A three-helix minibinder against a superoxide dismutase

The target is a superoxide dismutase from Nitrososphaerota, possibly one domain of a longer chain.

Target sequence: MSGEFHPQYISSILSDLSTIPESVRNDVAFFGGGFENHKLFWETMTPKNDGNPGGKLGDSIDVYFDNFENFKKIFSNKAMSIEGSGWCWLVFNQTFNKIEMVITSNQDSPWSIRKIPLLGLDMWEHAYYLKYNNKKSDYIISWWNVVNWDYVENRFSELSD

Starting binder, 64 residues: QKRAVLEYSLINYEKLVKVLEKYVEKTKNNPDKEKEHRHVKKLLDEILNSGDEEDLKKAIEKFQ

Computed backbone of the complex, before any changes:
Amino acid sequence: MSGEFHPQYISSILSDLSTIPESVRNDVAFFGGGFENHKLFWETMTPKNDGNPGGKLGDSIDVYFDNFENFKKIFSNKAMSIEGSGWCWLVFNQTFNKIEMVITSNQDSPWSIRKIPLLGLDMWEHAYYLKYNNKKSDYIISWWNVVNWDYVENRFSELSD
Amino acid sequence: QKRAVLEYSLINYEKLVKVLEKYVEKTKNNPDKEKEHRHVKKLLDEILNSGDEEDLKKAIEKFQ
């Protein structure tokens, strides 16, 4: 068995929401997802961006997205396409042993669709409105400069090795 | 900006705990909900003992 990344307490709950009583299931998904999503968002940011993703992650980006510039273009377009509140994600698909991009609505977690989140971009209006007004593109451009690629690389390496 | 992200995470943690606590209290001594009560109480206890709240609070203090 490969060195799998196993869900922790709240991510384990999010991975199987059917175990939660129906009367509180939506609240658990929203607040649990909100906790996990914002925690990862924090963990994947740094005041000093050290460059492009390298190592196994960089190689995987080249395989599935051609190169890092194309990866950013595709990711940014996906984030721009979100209507309403949501998140844009880089995830690991354990079943197919590959990285993918996904969108989730509101505070829904990739864990709930059996994907392991590696990097998330908050596309809720509260994330970008105060500084960027309603210019999503400026927010996304600025965010690329603060992604903590070392953290994301390490997280991916734990899953792939 | 980064501090605000941690604060959102902590607020969501606190609301999650409140939702689960309210459910546990409402289902207390309800024989029709005994299985669900035990399950949610176990989850609540695990969440409260995870250390996530303390970790978030320490992270927020670090960036004061």
């Amino acid at each position: 068995m490969s060195g799998e990344f196993h869900p922790q307490y709240i991510s384990s709950i999010l991975s199987d929401l059917s175990t939660i009583p129906e009367s509180v299931r939506n609240d658990v998904a929203f607040f649990g997802g909100g906790f996990e999503n914002h925690k990862l968002f924090w963990e994947t940011m740094t005041p000093k961006n050290d460059g492009n993703p390298g190592g196994k992650l960089g190689d995987s980006i080249d395989v599935y997205f051609d190169n890092f510039e194309n990866f950013k273009k595709i990711f940014s377009n996906k984030a721009m396409s979100i209507e309403g509140s949501g998140w844009c994600w880089l995830v690991f698909n354990q079943t197919f042993n590959k990285i993918e991009m996904v969108i989730t609505s509101n505070q829904d977690s990739p864990w709930s669709i059996r994907k392991i989140p590696l990097l998330g971009l908050d596309m809720w209006e509260h994330a970008y409105y105060l500084k960027y007004n309603n210019k999503k593109s400026d927010y996304i451009i600025s965010w690329w400069n603060v992604v903590n690629w070392d953290y994301v690389e390490n997280r991916f390496s734990e899953l792939s090795d | 900006q980064k501090r605000a992200v941690l604060e959102y995470s902590l607020i969501n943690y606190e609301k999650l705990v409140k939702v689960l606590e309210k459910y546990v209290e409402k289902t207390k001594n309800n024989p029709d909900k005994e299985k669900e009560h035990r399950h949610v109480k176990k989850l609540l206890d695990e969440i409260l003992n995870s250390g996530d709240e303390e970790d978030l609070k320490k992270a927020i203090e670090k960036f004061q």

Structures and binding effects here are all computational predictions; nothing was measured experimentally.

The starting design serves as the first running best. The first mutant carries Asn12→Glu + Val19→Leu, both in the binder's first helix. Asn12 touches Phe31, Gly34 and Phe35 of the target, and Val19 touches Val24, Asp27 and Phe31. Predicted effect of Asn12→Glu + Val19→Leu: affinity-reducing. The running best stays as it was. Glu12 gains hydrogen bonds to His38 and to the backbone of Phe35, while Leu19 touches Val28 in place of Phe31. Both positions lose Phe31, which may cost more than the new hydrogen bonds return.

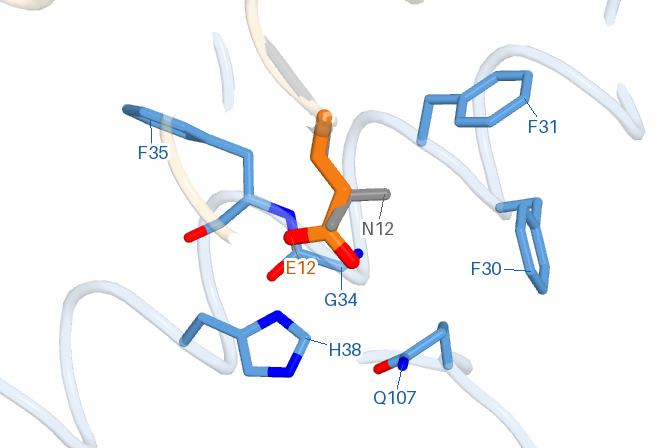
Asn12→Glu near target residues Phe31, Phe35 and His38, with the old side chain in gray, the new one in orange and the target in blue. Dashes in these pictures mark polar contacts in a single prediction; the text follows the consensus of the predictions, so the two can differ.

The next mutant combines Leu16→Gln, in the middle of the first helix, with Ser50→Ile, near the end of the second. Leu16 lies against target residues Ile10 and Val28; Ser50 touches Tyr9. In this model, Leu16→Gln + Ser50→Ile appears to leave the binder much worse at binding the target, and neither substitution is kept. The model settles on no reliable placement for this variant, so its new contacts cannot be read. A likely factor is the polar glutamine side chain, poorly matched to the nonpolar Ile10 and Val28.

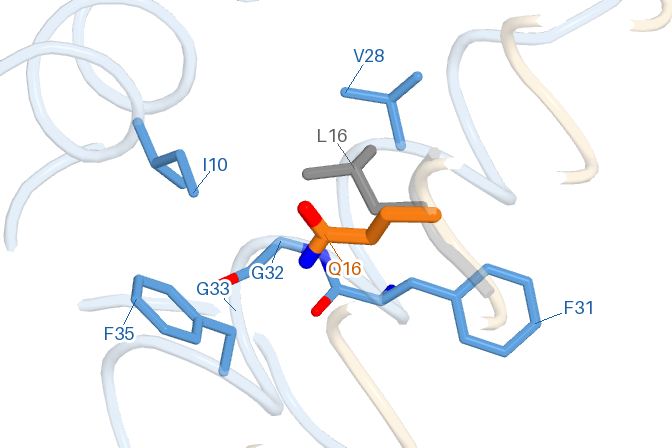
Leu16→Gln, laid onto the earlier design's pose, near target residues Ile10, Val28 and Phe31.

Ser9→Asn + Tyr13→Lys changes two more positions on the first helix. Ser9 hydrogen-bonds to the backbone of the target's Phe35 and touches His38, while Tyr13 rests on Ile10 and Phe35. By the model's reckoning, the Ser9→Asn + Tyr13→Lys variant is a far weaker binder than the running best, which is retained. Asn9 keeps the hydrogen bond and also reaches Phe35 and Lys39, but Lys13 keeps only Phe35. Elsewhere, binder Ile47 loses Ile13 and Leu56 loses Phe35. A charged, flexible lysine is probably a poor substitute for an aromatic ring beside Ile10.

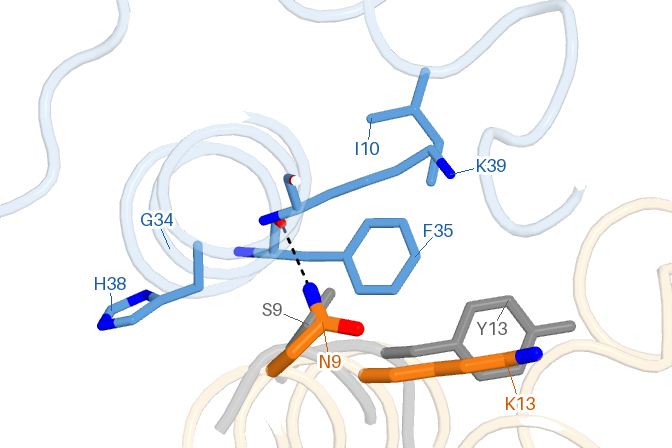
Ser9→Asn and Tyr13→Lys near target residues Ile10, Phe35, His38 and Lys39.

Val5→Met + Leu16→Ile exchanges nonpolar side chains for other nonpolar ones. Val5, near the start of the first helix, touches His38, Phe41 and Trp42 of the target; Leu16 again meets Ile10 and Val28. Predicted effect of Val5→Met + Leu16→Ile: strongly affinity-reducing. The running best is unchanged. Met5 trades His38 for Met45, and Ile16 keeps Val28 but loses Ile10. Since hydrophobicity is largely preserved, side-chain shape may be what matters here, though the pair does not show at which position.

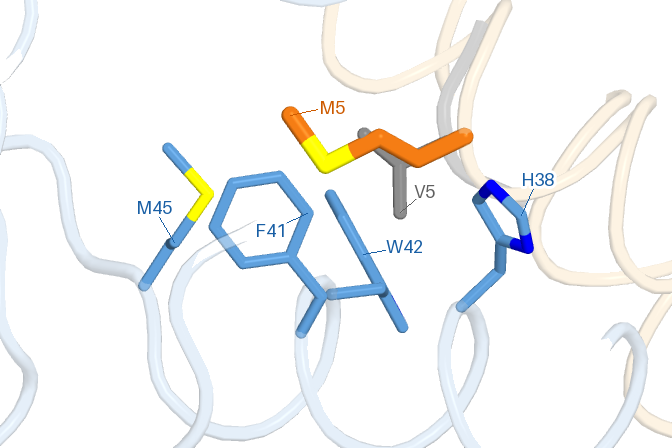
Val5→Met near target residues His38, Phe41, Trp42 and Met45.

Leu16→Ala + Ile47→Val trims two side chains, one on each of the first two helices. Leu16 touches Ile10 and Val28, and Ile47 touches Ile10 and Ile13, so the two share a target neighbor. In this model, Leu16→Ala + Ile47→Val appears to leave the binder much worse at binding the target, and the running best is kept. Ala16 touches only Phe31, and Val47 only Ile10. The smaller side chains probably cover less of the target's nonpolar surface.

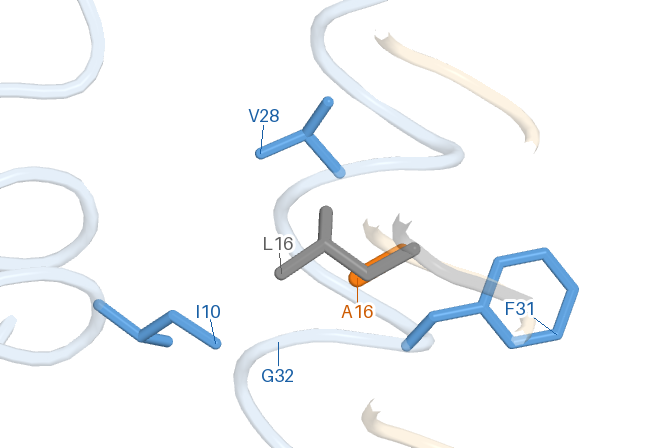
Leu16→Ala near target residues Ile10, Val28 and Phe31.

Leu43→Phe + Leu56→Tyr places aromatic rings on the second and third helices. Leu43 touches the target's Ile13, and Leu56 touches Phe35. By the model's reckoning, the Leu43→Phe + Leu56→Tyr variant is a weaker binder than the running best, so neither substitution is carried forward. Yet Phe43 meets Tyr9, Ile10, Ile13 and Ile20, Tyr56 adds Lys39 to Phe35, and binder His39 gains a hydrogen bond to the side chain of Thr19. Only the contact between Ile47 and Ile13 disappears. The contacts do not explain the decline.

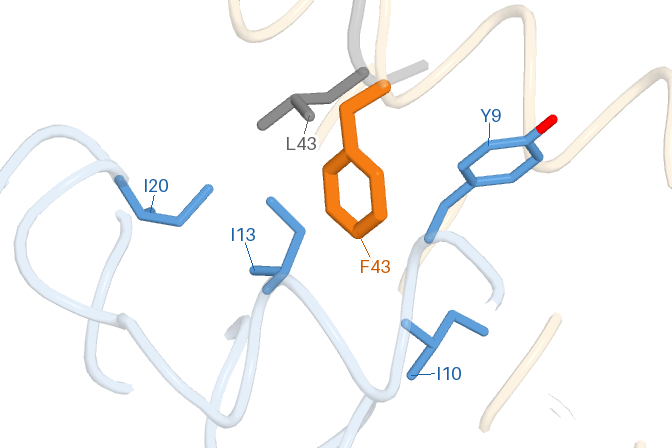
Leu43→Phe near target residues Tyr9, Ile10, Ile13 and Ile20.

Leu16→Ala + Glu46→Phe returns alanine to position 16 with a different partner. Leu16 has the same two neighbors, Ile10 and Val28, while Glu46, on the second helix, touches Tyr9 of the target. Predicted effect of Leu16→Ala + Glu46→Phe: strongly affinity-reducing. The running best stands. The modelled placement is too uncertain to give new contacts. Loss of nonpolar bulk at position 16 is a plausible contributor, but the effect of Phe46 cannot be separated from it.

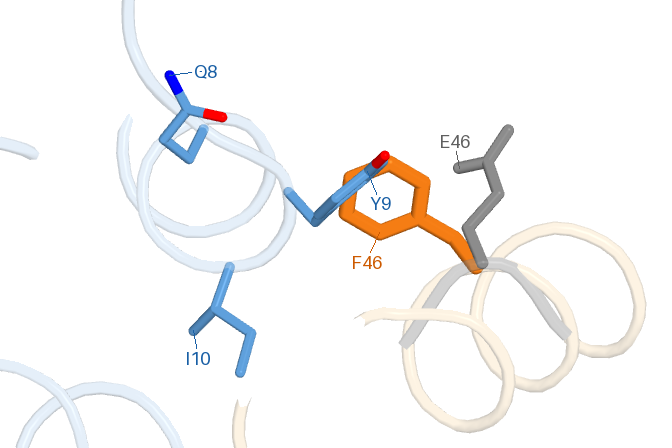
Glu46→Phe, laid onto the earlier design's pose, near target residues Tyr9 and Ile10.

Ser9→Pro + Leu43→Tyr revisits two positions. Ser9 hydrogen-bonds to the backbone of Phe35 and touches His38; Leu43 touches Ile13. In this model, Ser9→Pro + Leu43→Tyr appears to leave the binder no better or worse at binding the target, and the running best is not replaced. Pro9 loses the hydrogen bond but still touches Phe35 and His38. Tyr43 touches the target's Ser12, Ile13, Asp16 and Ile20, with a hydrogen bond to Asp16. Binder Leu20, His39 and Asp52 also gain contacts, whereas Val5 loses His38 and Phe41, and Tyr8 loses His126. Gains and losses may roughly cancel.

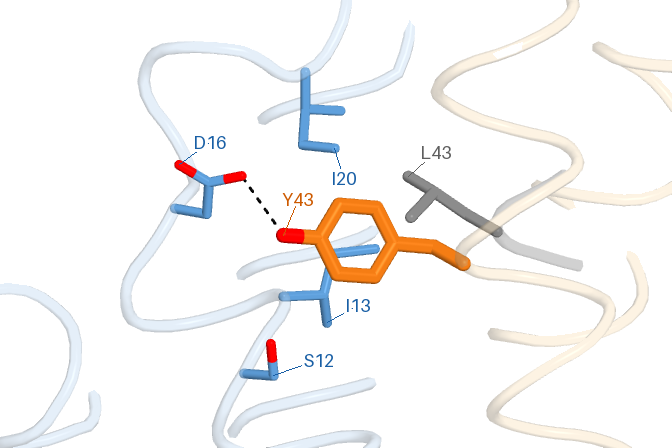
Leu43→Tyr near target residues Ser12, Ile13, Asp16 and Ile20.

Asn12→Ser + Glu46→Asn substitutes smaller polar side chains at both positions. Asn12 touches Phe31, Gly34 and Phe35 of the target, and Glu46 touches Tyr9. By the model's reckoning, the Asn12→Ser + Glu46→Asn variant is a stronger binder than the running best, and it becomes the new running best. Ser12 and Asn46 touch exactly the same target residues as their predecessors. The contacts therefore do not explain the gain, and the pair does not show which substitution brings it.

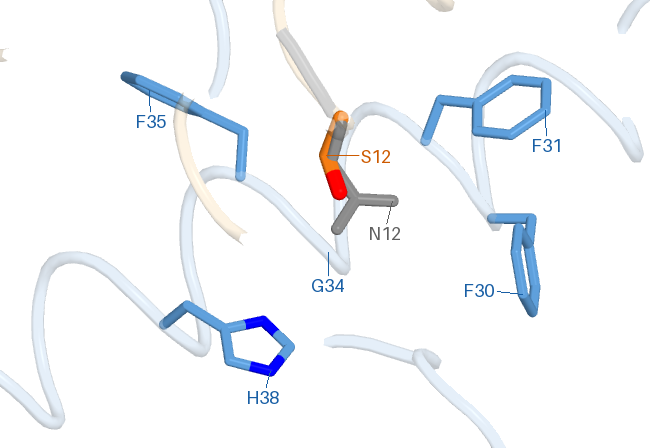
Asn12→Ser near target residues Phe31, Gly34, Phe35 and His38.

Tyr8→Lys + Ser12→Asn introduces a lysine on the first helix and restores the original asparagine at position 12. Tyr8 touches His38 and His126 of the target; Ser12 touches Phe31, Gly34 and Phe35. Predicted effect of Tyr8→Lys + Ser12→Asn: affinity-neutral. The running best keeps Tyr8 and Ser12. Lys8 and Asn12 retain all of the earlier contacts, which is consistent with the small overall effect.

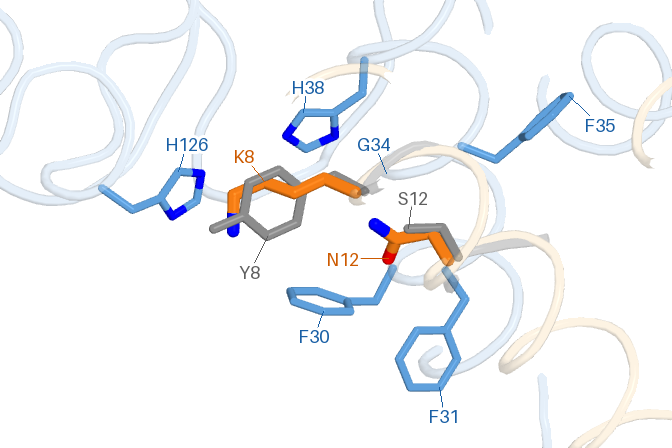
Tyr8→Lys and Ser12→Asn near target residues Phe31, Phe35, His38 and His126.

Tyr8→Lys + Asp52→Ile pairs the same lysine with a change on the third helix. Tyr8 touches His38 and His126, and Asp52 lies against the target's Phe35. In this model, Tyr8→Lys + Asp52→Ile appears to leave the binder better at binding the target, and both substitutions enter the running best. Lys8 keeps both histidines, while Ile52 touches Tyr9 as well as Phe35. Binder Lys2 gains a hydrogen bond to the backbone of Met45, and His39 gains one to the side chain of Thr19. A nonpolar isoleucine probably suits two aromatic neighbors better than a charged aspartate, although the pair does not isolate its share.

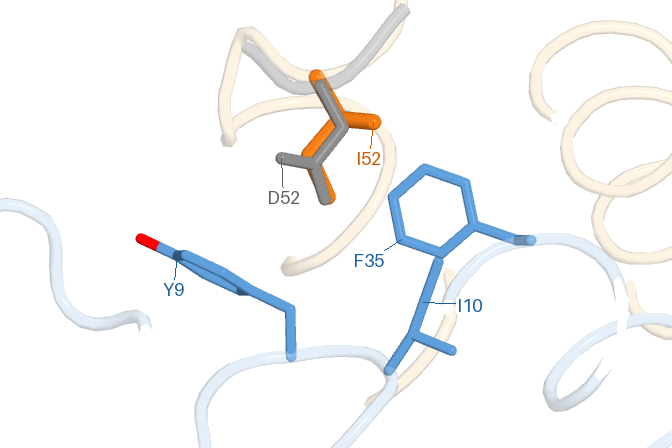
Asp52→Ile near target residues Tyr9, Ile10 and Phe35.

His39→Ser + Ile52→Phe changes the second and third helices. His39 touches Thr19 of the target and hydrogen-bonds to both its backbone and its side chain; Ile52 touches Tyr9 and Phe35. By the model's reckoning, the His39→Ser + Ile52→Phe variant is a far weaker binder than the running best, which remains in place. Ser39 has no lasting contact with the target. Phe52 adds Pro7 and Ile10 to its neighbors, but Tyr13 loses Ile10 and Leu16 loses Phe31. Serine is probably too short to replace histidine at Thr19.

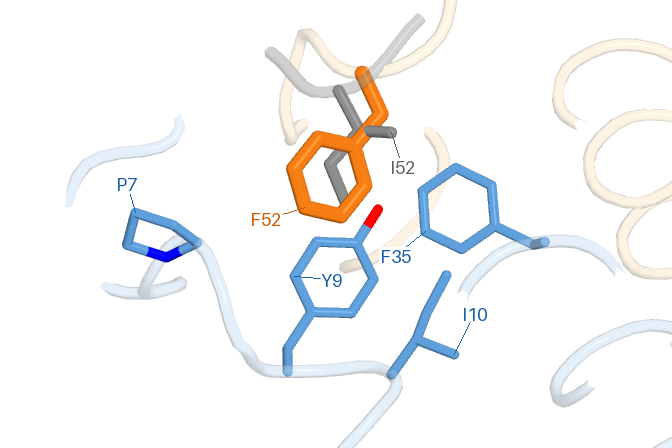
Ile52→Phe near target residues Pro7, Tyr9, Ile10 and Phe35.

Lys2→Arg + Ser9→Ala returns to the first helix. Lys2 touches Trp42 and Met45 of the target and hydrogen-bonds to the backbone of Met45. Ser9 hydrogen-bonds to the backbone of Phe35 and touches His38 and Lys39. Predicted effect of Lys2→Arg + Ser9→Ala: affinity-neutral. The running best is not replaced. Arg2 reproduces every contact of Lys2, as its similar length and charge would allow. Ala9 keeps only His38, and Ser12 loses Phe31, apparently without a net penalty.

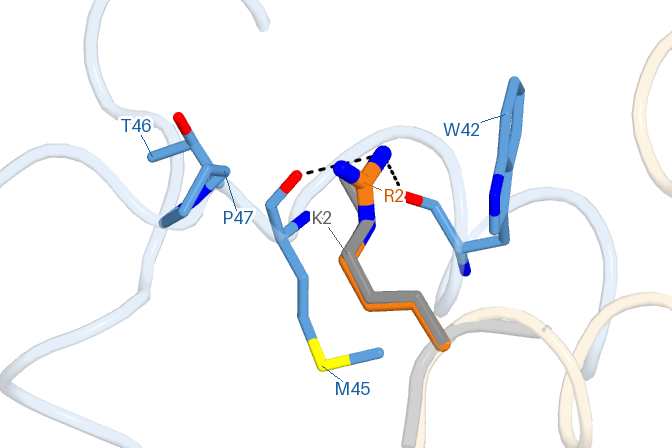
Lys2→Arg near target residues Trp42 and Met45.

Glu36→Ile + Ile47→Ala alters both ends of the second helix's contact surface. Glu36 touches Pro21 of the target, and Ile47 touches Ile10. In this model, Glu36→Ile + Ile47→Ala appears to leave the binder worse at binding the target, so the running best persists. Ile36 still meets Pro21, but Ala47 holds no stable contact, and Ile52 loses Tyr9. Alanine is probably too small to fill the place of isoleucine beside Ile10.

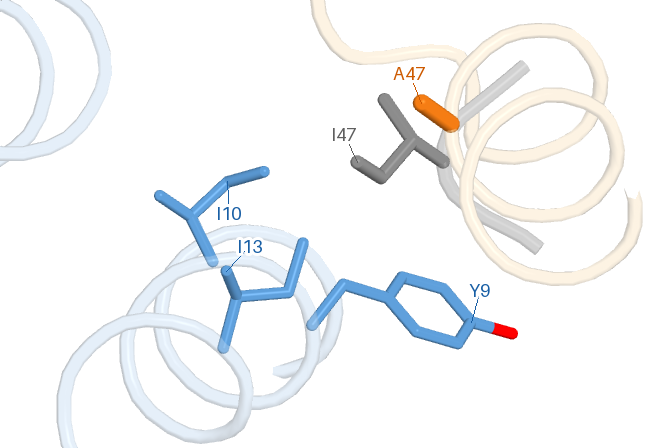
Ile47→Ala near target residues Tyr9, Ile10 and Ile13.

Val5→Thr + Ser12→Val exchanges a nonpolar residue for a polar one and does the reverse farther along the first helix. Val5 touches His38, Phe41 and Trp42 of the target; Ser12 touches Phe31, Gly34 and Phe35. By the model's reckoning, the Val5→Thr + Ser12→Val variant is a far weaker binder than the running best, and neither substitution is adopted. Thr5 keeps all three neighbors, but Val12 loses Phe31. Ser9 loses its hydrogen bond and His38, and Leu16 loses Phe31. Threonine's hydroxyl may be unwelcome beside Phe41 and Trp42, but the share of each substitution is unknown.

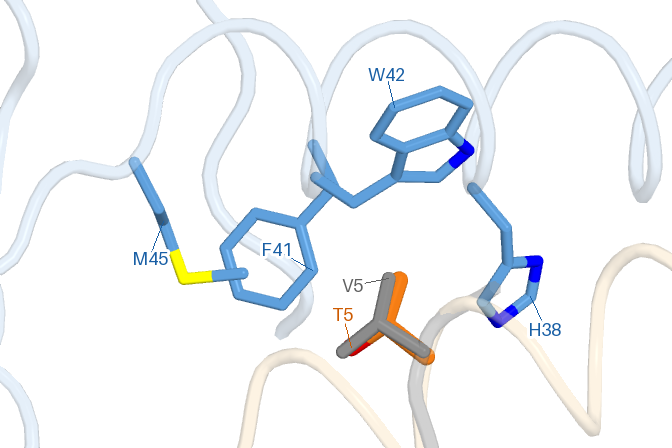
Val5→Thr near target residues His38, Phe41, Trp42 and Met45.

Leu16→His + Phe63→Tyr combines the middle of the first helix with the loop at the binder's end. In the running best, Leu16 touches Ile10, Val28 and Phe31 of the target, and Phe63 touches Trp42. Predicted effect of Leu16→His + Phe63→Tyr: strongly affinity-reducing. The running best is unaltered. No dependable placement emerges, so the new contacts remain unknown. Histidine's polarity is a probable handicap among the nonpolar neighbors of position 16.

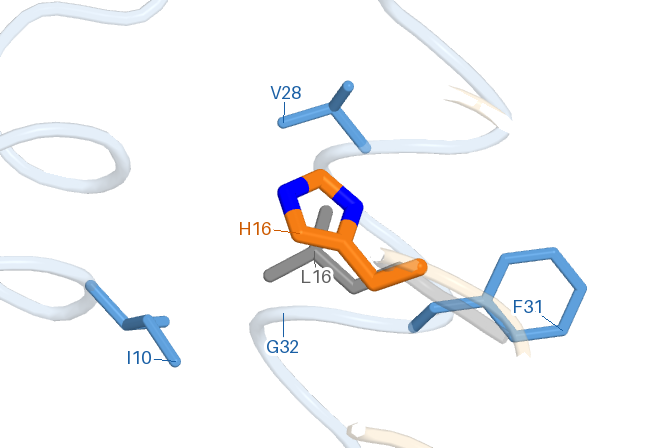
Leu16→His, laid onto the earlier design's pose, near target residues Ile10, Val28 and Phe31.

Lys2→Met + Ser9→Thr tests the same two positions near the start of the first helix again. Lys2 touches Trp42 and Met45 and hydrogen-bonds to the latter's backbone; Ser9 hydrogen-bonds to the backbone of Phe35 and touches His38 and Lys39. In this model, Lys2→Met + Ser9→Thr appears to leave the binder no better or worse at binding the target, and the running best is kept. Met2 retains Trp42 and Met45 without the hydrogen bond. Thr9 touches Phe35 and Lys39, also without one. Binder Asp55 gains the target's Phe5, while Ser12 loses Phe31, Tyr13 loses Ile10 and Ile52 loses Tyr9. Methionine's nonpolar contacts may offset part of what is lost.

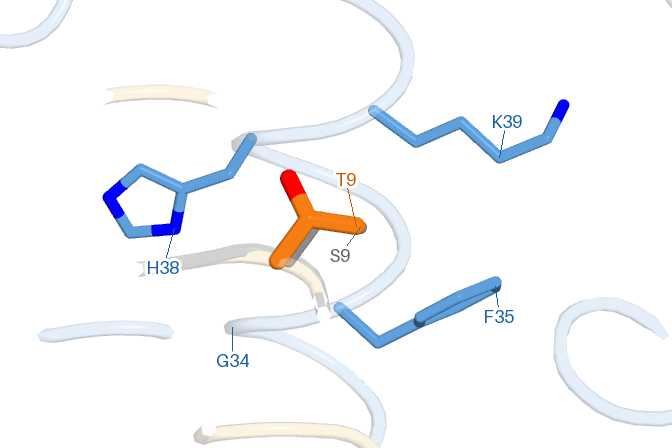
Ser9→Thr near target residues Phe35, His38 and Lys39.

Leu20→Phe + Glu36→Asp enlarges one side chain and shortens another. Leu20, on the first helix, makes only marginal contact with the target's Val28, and Glu36, on the second, touches Pro21. By the model's reckoning, the Leu20→Phe + Glu36→Asp variant is as good a binder as the running best, which is therefore not replaced. Phe20 meets Ile13 and Val28, and Asp36 still touches Pro21. However, Leu16 loses Phe31 and Ile52 loses Tyr9, which may cancel the benefit of the larger ring.

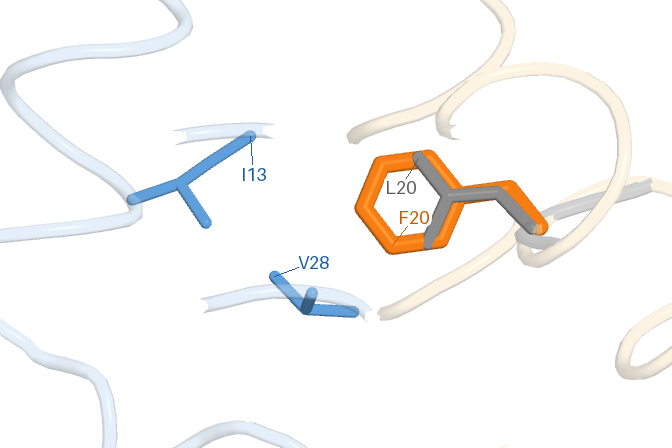
Leu20→Phe near target residues Ile13 and Val28.

The overall best is the running best that has stood since Tyr8→Lys + Asp52→Ile. It differs from the start by Tyr8→Lys, Asn12→Ser, Glu46→Asn and Asp52→Ile, and is predicted to bind better than the starting design.

Final binder: QKRAVLEKSLISYEKLVKVLEKYVEKTKNNPDKEKEHRHVKKLLDNILNSGIEEDLKKAIEKFQ

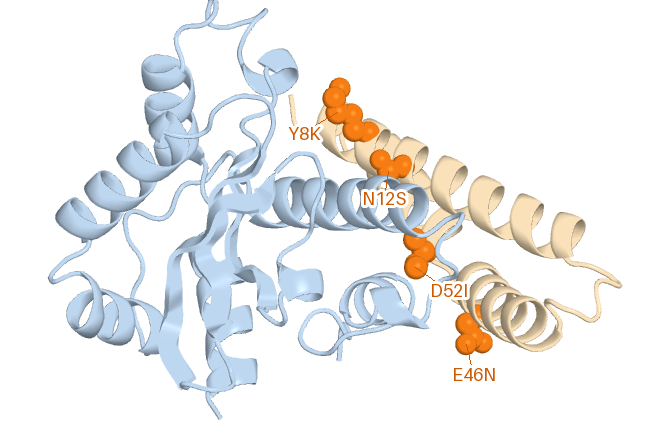
The whole final complex, with the target in pale blue, the binder in pale orange and the side chains that differ from the start as orange spheres.

What this target wants, as far as the predictions show, is a nonpolar core on the binder's first helix, supported by the other two. Position 16 gives the most consistent signal: the predictions favor leucine beside Ile10, Val28 and Phe31, and glutamine, histidine, alanine and isoleucine all appear in much weaker mutants. Each came with a partner, so the cost of position 16 alone is not isolated. Position 47 likewise favors isoleucine near Ile10, since valine and alanine both occur in weaker pairs. Valine at position 5, against His38, Phe41 and Trp42, and tyrosine at position 13, against Ile10 and Phe35, also look worth keeping, with the same reservation.

On the third helix, position 52 favors a medium-sized nonpolar side chain against Tyr9 and Phe35: isoleucine arrives in a stronger pair, phenylalanine in a much weaker one that also loses His39. That histidine, with its hydrogen bonds to Thr19, is best retained. Position 12 favors small polar residues, serine or asparagine, over glutamate or valine, and asparagine is a reasonable choice at position 46 facing Tyr9.

Some positions look forgiving. Lysine, arginine and methionine all serve at position 2, and alanine, proline and threonine at position 9 appear in neutral pairs, so the hydrogen bond from Ser9 seems dispensable. Lysine is acceptable at position 8 beside the two histidines. The main things to avoid are polar or shrunken side chains in the nonpolar core, and the assumption that more contacts mean tighter binding: Leu43→Phe + Leu56→Tyr gains several and is still predicted to be weaker.